# Redesigning a nanobody against a Leucothrix DUF2218 protein

A glutamate stands out on one strand of the target, a DUF2218 domain-containing protein from Leucothrix. The starting nanobody reaches it with both a tyrosine and a serine, and covers hydrophobic side chains nearby. All structures and binding effects described here come from computer prediction, not from experiments.

Target: MKYLSNTQVSAEKSQRYINSLGKHFARKIPVDFEENEIIIRFEMGICTMSAAGEEMNFVCAANSSDDLEIVKDVIGSHIIKYGELKEVTVTWTDQT

Starting nanobody: EVQLVESGGGLVQAGGSLRLSCVASGITSIRPYVAWYRQPPGNERDWVATIISSLIYYADSVKGRFTVSRDNAKNTLYLQMNSLEPEDTATYYCWDFRRNIWGQGTLVTVSS

A model of the two together, with the target as the first chain:
């Protein structure tokens, strides 16, 4: 996948948050729970999630820029559903 | 401090093979988020392959000829390049895109 983007978001319970988000998606779509990362497999692309300390890392990838934007929008909207994160502006760094 | 070092480049005849290595130094694992890019002489960098966690993706121009593999114990990624063509002549770079760290590159020259 040529089109890549990433964001970092602070949260006190970073690992617990990405675990909960992974389980949420796993009800509907394939999700791989690996040792250091959670991989969400959308039809149009993927997102990986990891946590270190109070930092969450989200990496999105897709085969087109349009599909990348879809994945970013889905992930970004779910990040801010938590009450403590509702006021966060998710800022993506596009790599391609 | 994290550094990436590519090696294995050289001169090869068309139809030949080379294996490139990308070695990470420091305390950081290379394996989660790395891409291979190449820059032909006088041209822009072209995407070759992307490694995202356990998943590997290839550019159409190299699919079936190039294969990525890894040795986690050595913190090393490999790019096996088979059926090389003159158009594959380039400096090959590995890139940790999460950390935005590039290797210095290794030159591959494919002669007709």
């Amino acid at each position: 996948m040529k089109y890549l983007s990433n964001t970092q978001v602070s949260a006190e319970k970073s690992q617990r948050y990405i675990n909960s988000l992974g389980k949420h998606f796993a009800r509907k779509i394939p999700v791989d729970f690996e040792e250091n990362e959670i991989i969400i497999r959308f039809e149009m692309g993927i997102c990986t999630m990891s946590a270190a300390g109070e930092e969450m890392n989200f990496v999105c990838a897709a085969n087109s820029s349009d599909d990348l934007e879809i994945v970013k929008d889905v992930i970004g909207s779910h990040i801010i559903k938590y009450g403590e994160l509702k006021e966060v502006t998710v800022t993506w760094t596009d790599q391609t | 401090e994290v550094q990436l070092v590519e090696s294995g480049g050289g001169l090869v005849q068309a139809g030949g093979s080379l294996r490139l290595s990308c070695v990470a130094s420091g305390i950081t694992s290379i394996r989660p988020y790395v891409a291979w890019y190449r820059q032909p002489p006088g041209n822009e960098r072209d995407w070759v392959a992307t490694i995202i966690s356990s998943l590997i993706y290839y550019a159409d121009s190299v699919k079936g000829r190039f294969t990525v593999s890894r040795d986690n114990a050595k913190n090393t990624l490999y790019l096996q390049m088979n059926s090389l063509e003159p158009e594959d002549t380039a400096t090959y770079y590995c890139w940790d895109f999460r950390r935005n760290i590039w290797g210095q590159g290794t030159l591959v020259t494919v002669s007709s």

Numbering is sequential along each chain, without an antibody scheme. That glutamate is the target's Glu37, and every replacement is in the binder.

## Y33L

Y33L comes out behind the starting design in the prediction. In CDR1, Tyr33 hydrogen-bonds to the target's Glu37 and Thr48 and packs against both, plus Val59. Leucine cannot make those bonds, which may explain why the variant has no reliable pose.

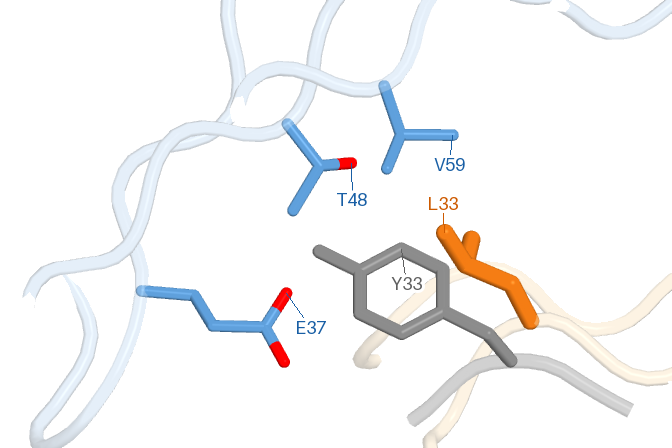
Y33L beside target Glu37, Thr48 and Val59, with the old side chain gray, the new one orange and target residues blue. Only one of the repeated predictions is pictured each time, with dashes for its possible hydrogen bonds; the discussion ignores those that don't recur across predictions.

## Y57F

With Y57F, predicted affinity is higher. In CDR2, Tyr57 rests on the target's Met1, while Phe57 also reaches Ile46. Dropping the hydroxyl plausibly suits these greasy neighbors. This becomes the working design.

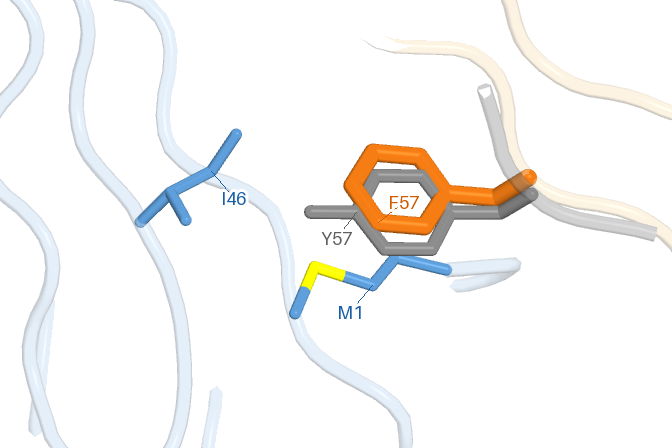
Y57F with target Met1 and Ile46.

## Y33L with Phe57 present

Y33L comes out behind the new working design in the prediction. Tyr33's bonds to the target's Glu37 and Thr48 again give way to an uncertain pose, so Phe57 does not compensate.

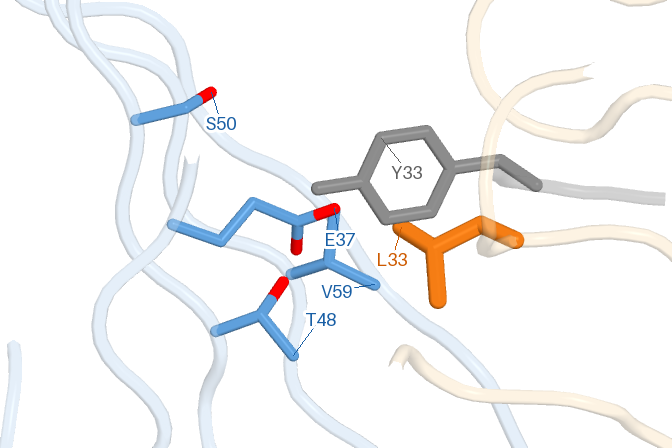
Y33L near target Glu37, Thr48, Ser50 and Val59.

## F97V

F97V lowers predicted affinity. In CDR3, Phe97 lies against the target's Leu4 and Gln95, and its backbone hydrogen-bonds to the latter. Valine is probably too short to span this surface, although no dependable pose confirms that.

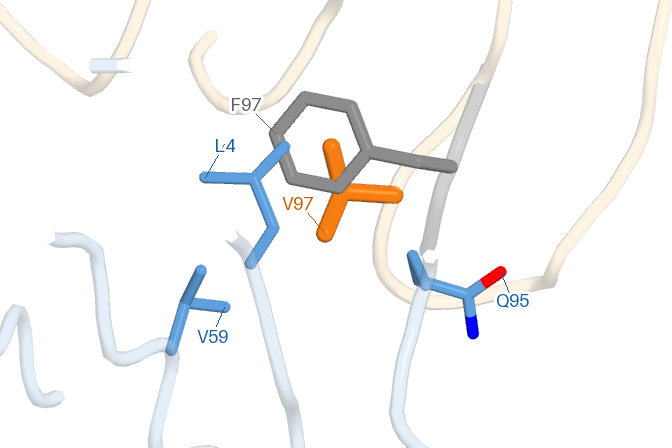
F97V among target Leu4, Val59 and Gln95.

## S53H

S53H falls behind in the prediction. The small hydroxyl of Ser53, in CDR2, bonds to the target's Glu34 and Glu37. Histidine may be too bulky to do likewise, and the binder's placement becomes uncertain.

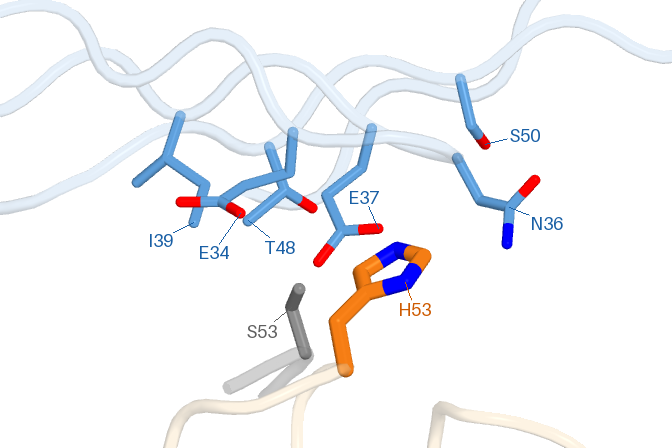
S53H with target residues including Glu34, Glu37 and Ile39.

## S53N+S54R+L55F+N100L

Predicted affinity is far lower for S53N+S54R+L55F+N100L, with no trustworthy pose. Beforehand, Ser53 bonds to both target glutamates, Ser54 bonds to Glu34, Leu55 leans on the target's Arg41, and Asn100 in CDR3 grazes its Gln95. Losing both serines is a plausible cause, but no replacement is isolated.

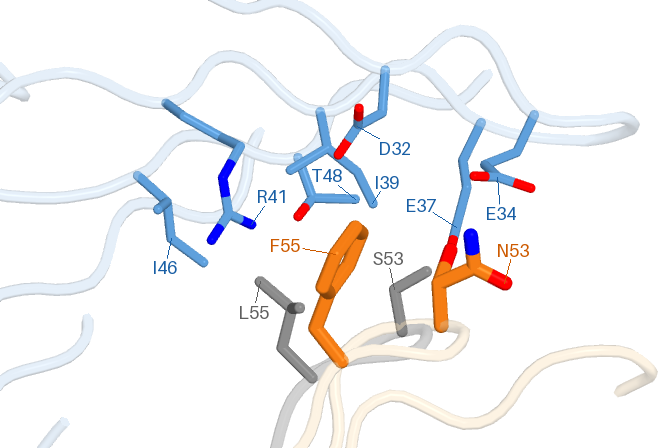
S53N and L55F near target Glu34, Glu37, Ile39 and Arg41.

## T50V

T50V comes out far behind in the prediction. In CDR2, Thr50 hydrogen-bonds to the backbone of the target's Met1 and touches Leu4. Valine has nearly the same shape, with a methyl in place of the hydroxyl, yet yields no convincing pose. That points to the hydrogen bond as an anchor.

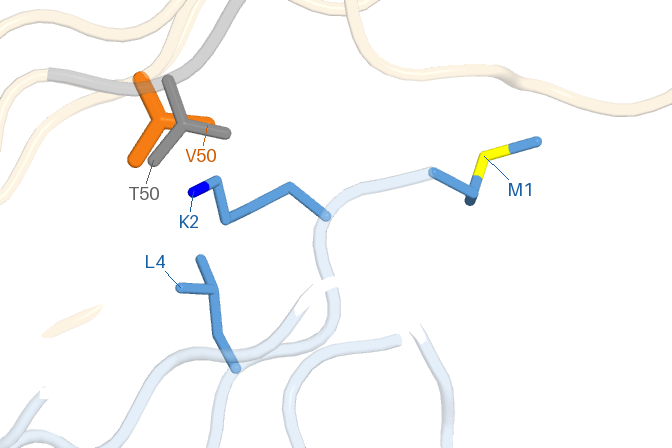
T50V beside target Met1, Lys2 and Leu4.

## R98V

R98V raises predicted affinity. Arg98 in CDR3 bonds to the target's Asn57 and packs against it and Val59, whereas Val98 only brushes Asn6 and Val59. The contacts do not explain the gain, though burying a long, charged side chain may be costly here. Val98 is carried forward.

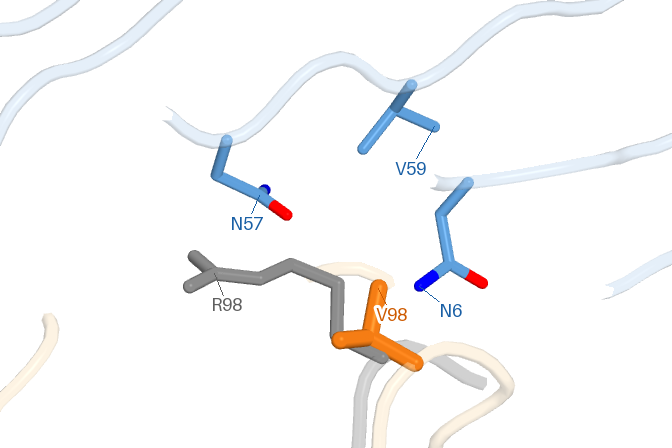
R98V with target Asn6, Asn57 and Val59.

## R31L

R31L leaves predicted affinity about level. Arg31 in CDR1 only skims the target's Glu34, Asn36 and Glu37, and leucine makes no lasting contact. The arginine seems to contribute little, but the working design keeps it.

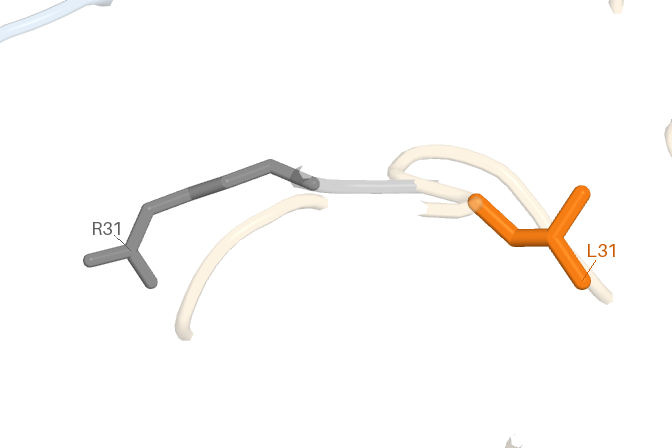
R31L, with the old binder laid onto the new pose and no target residue close enough to draw.

## P32K+V98I

P32K+V98I comes out ahead in the prediction. Pro32 in CDR1 has no steady partner, but Lys32 lies against the target's Glu37 and forms a salt bridge with it. Ile98 sits more firmly on the target's Asn6 than valine does. Either could help, and both enter the working design.

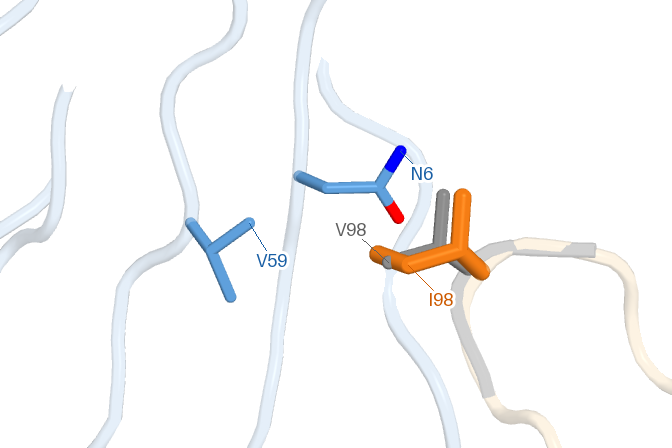
V98I beside target Asn6 and Val59.

## W95L

For W95L, predicted affinity is lower. Both side chains at this CDR3 position touch the target's Gln95, but contacts shift elsewhere. The binder's Ile52 trades the target's Ile46 for Thr48 and Val59, and Phe97 gains Val59. Meanwhile Tyr33 loses its bond to Thr48, and Leu55 leaves Arg41. The smaller residue seems to reseat the binder.

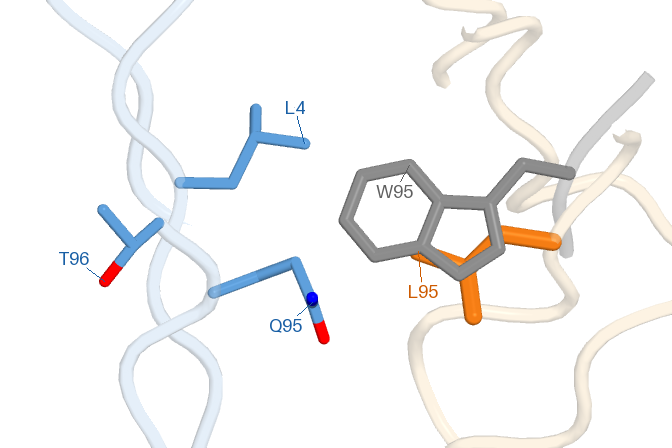
W95L near target Leu4, Gln95 and Thr96.

## K32N+S54K+F57M+W95T

K32N+S54K+F57M+W95T lands far behind in the prediction, without a credible pose. It replaces Lys32's salt bridge to the target's Glu37, Ser54's bond to Glu34, Phe57's ring on Met1 and Ile46, and Trp95's ring on Gln95. Their separate costs are unknown.

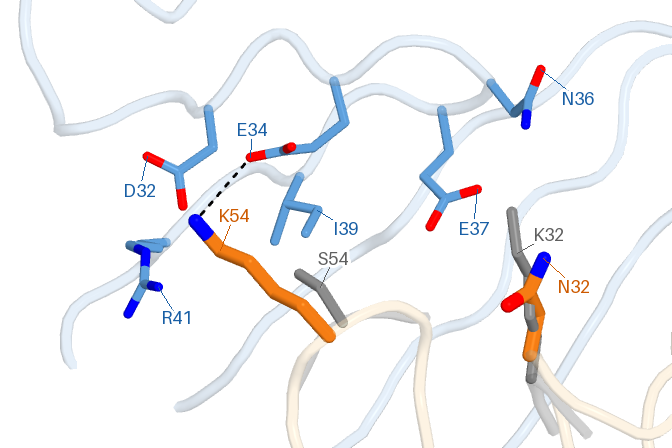
S54K and K32N with target residues including Glu34, Asn36 and Glu37.

## S29G+W95L

S29G+W95L gives lower predicted affinity. Position 29 in CDR1 has no steady target contact either way, and Leu95 still meets the target's Gln95. Ile52 gains the target's Thr48, while Phe97 gains Val59 and a backbone bond to Asn6. These added contacts do not account for the drop.

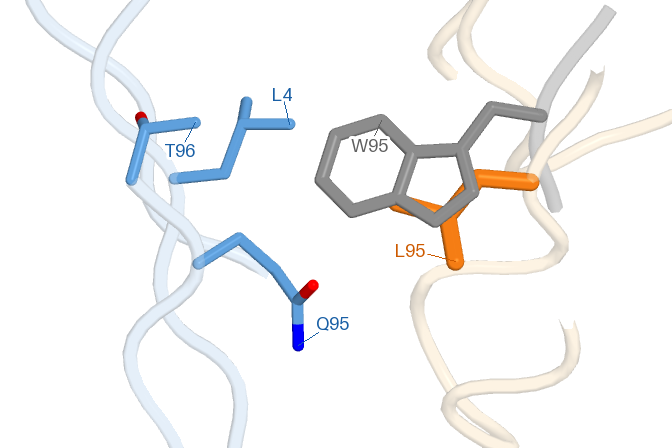
W95L beside target Leu4, Gln95 and Thr96.

## F57Y+I98R

F57Y+I98R, which restores two starting residues, comes out behind in the prediction. Tyr57 still covers the target's Met1 and Ile46, and Arg98 swaps isoleucine's contact with Asn6 for Asn57 and Val59. Even with its hydrogen bond to Asn57 restored, the pair loses, consistent with the earlier preference for nonpolar residues at both positions.

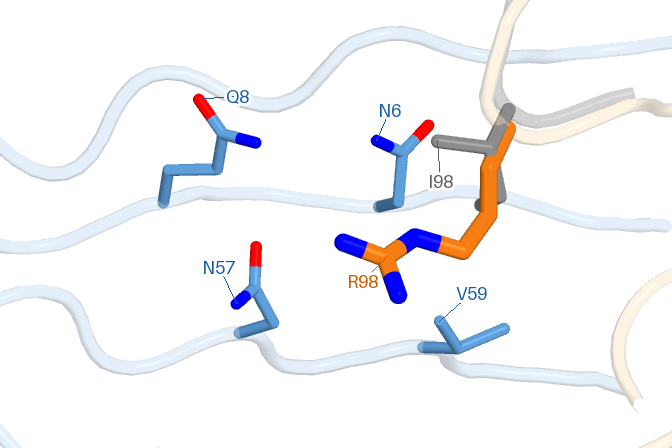
I98R among target Asn6, Gln8, Asn57 and Val59.

## R31L+V34I+W95L+I98V

Predicted affinity is higher with R31L+V34I+W95L+I98V. Positions 31 and 34 in CDR1 make no steady target contact before or after, while Leu95 keeps the target's Gln95 and Val98 keeps Asn6. Ile52 moves from Ile46 to Thr48 and Val59, and Phe97's backbone bonds to Asn6. The Tyr33 bond to Thr48 and the Leu55 contact with Arg41 disappear.

Much of this also happens with W95L alone, which loses, so the contacts leave the gain unexplained. Leu95's effect may depend on its companions. All four replacements join the working design.

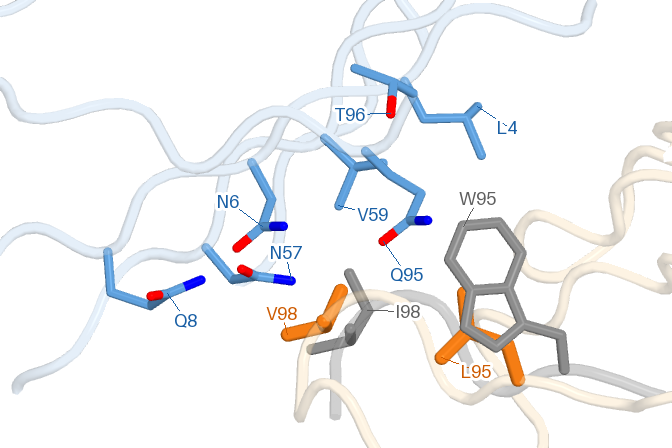
I98V and W95L with target residues including Leu4, Asn6 and Gln95.

## K32N+F57L

K32N+F57L makes predicted affinity far lower. Asn32 loses the salt bridge to the target's Glu37, and Leu57 holds Met1 but not Ile46. Tyr33's bond to Glu37 and Thr50's bond to Met1 also vanish, while Ser54 switches from Glu34 to Glu37. Both patches appear to loosen, though the blame cannot be divided.

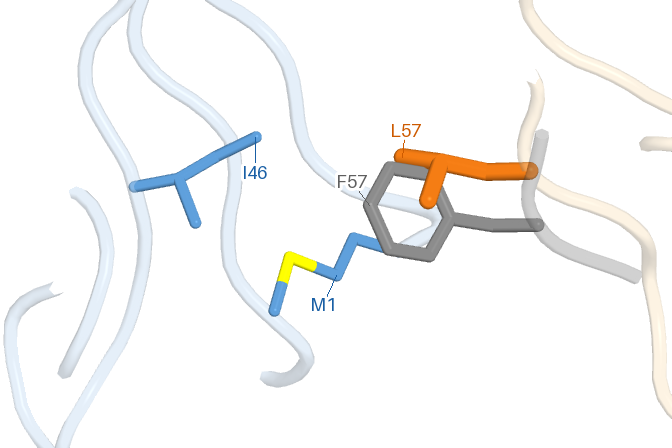
F57L with target Met1 and Ile46.

## A35M+L55F+F97Y+V98N

A35M+L55F+F97Y+V98N ends up far behind in the prediction. In CDR1, Ala35 barely reaches the target's Leu4, whereas Met35 presses on Lys2, Leu4 and Gln95. Phe55 adds the target's Arg41 and Ile46 to leucine's Ile39 contact. Tyr97 retains phenylalanine's packing but loses the backbone bond to Asn6, which Asn98 now only grazes. Tyr33 regains its Thr48 bond, and Ile52 regains Ile46.

More contact is evidently not enough. Crowding or added polarity in CDR3 could be responsible.

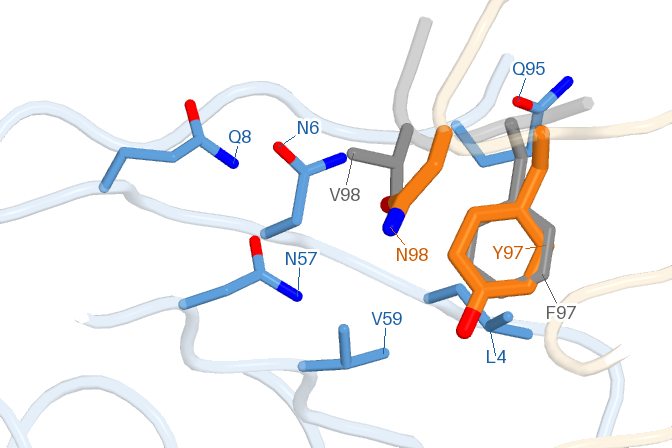
F97Y and V98N near target Leu4, Asn6, Val59 and Gln95.

## L55I

With L55I, predicted affinity is lower. Both CDR2 side chains rest on the target's Ile39, so the contacts offer no explanation. Isoleucine's branching close to the backbone may suit this loop less well.

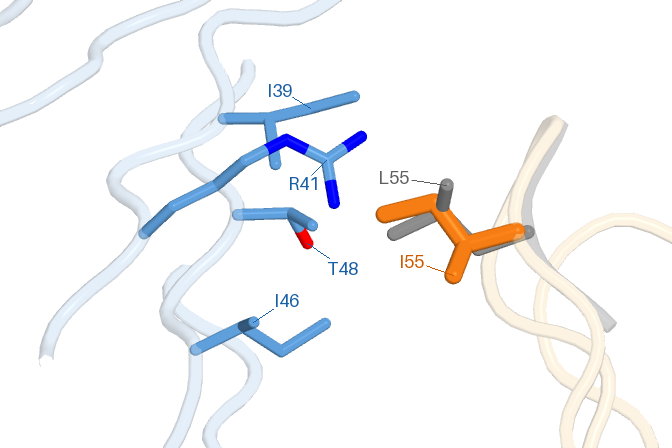
L55I beside target Ile39, Arg41, Ile46 and Thr48.

## The resulting design

The best design overall carries R31L+P32K+V34I+Y57F+W95L+R98V. It comes out far ahead of the start in the prediction, with a confidently modelled interface.

Final sequence: EVQLVESGGGLVQAGGSLRLSCVASGITSILKYIAWYRQPPGNERDWVATIISSLIFYADSVKGRFTVSRDNAKNTLYLQMNSLEPEDTATYYCLDFVRNIWGQGTLVTVSS

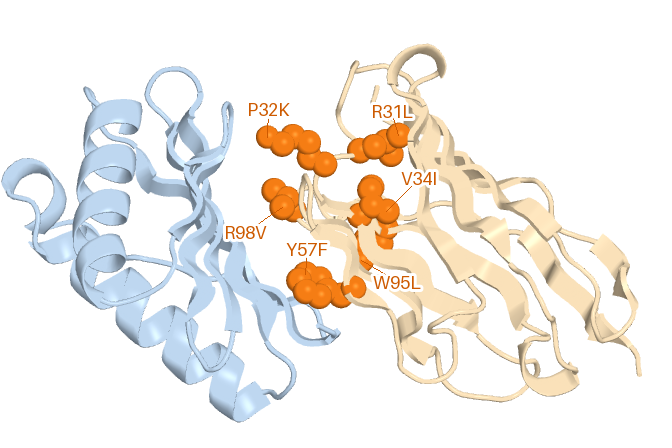
The final complex, with the target pale blue, the binder pale orange and side chains that differ from the start as orange spheres.

## What this target wants

At the target's Glu34 and Glu37, the predictions favor hydrogen-bond donors: Tyr33 and the small Ser53 and Ser54, joined by a positive Lys32. The evidence for Ser54 and Lys32 comes only from combined replacements.

Around the target's Met1, they favor a hydroxyl at binder position 50 to bond with the backbone, and phenylalanine at 57 to reach Ile46 as well. Framework Trp47 covers Met1 and Lys2, and Ile52 covers Thr48 and Val59, though neither is varied.

Elsewhere, they favor leucine at 55 against the target's Ile39, phenylalanine at 97 across Leu4, Val59 and Gln95, and a compact hydrophobic residue at 98 by Asn6. The choice between tryptophan and leucine at 95 appears to depend on context.

The predictions argue against leucine at 33, valine at 50 or 97, histidine at 53, isoleucine at 55 and arginine at 98, and against adding bulk merely to gain contacts.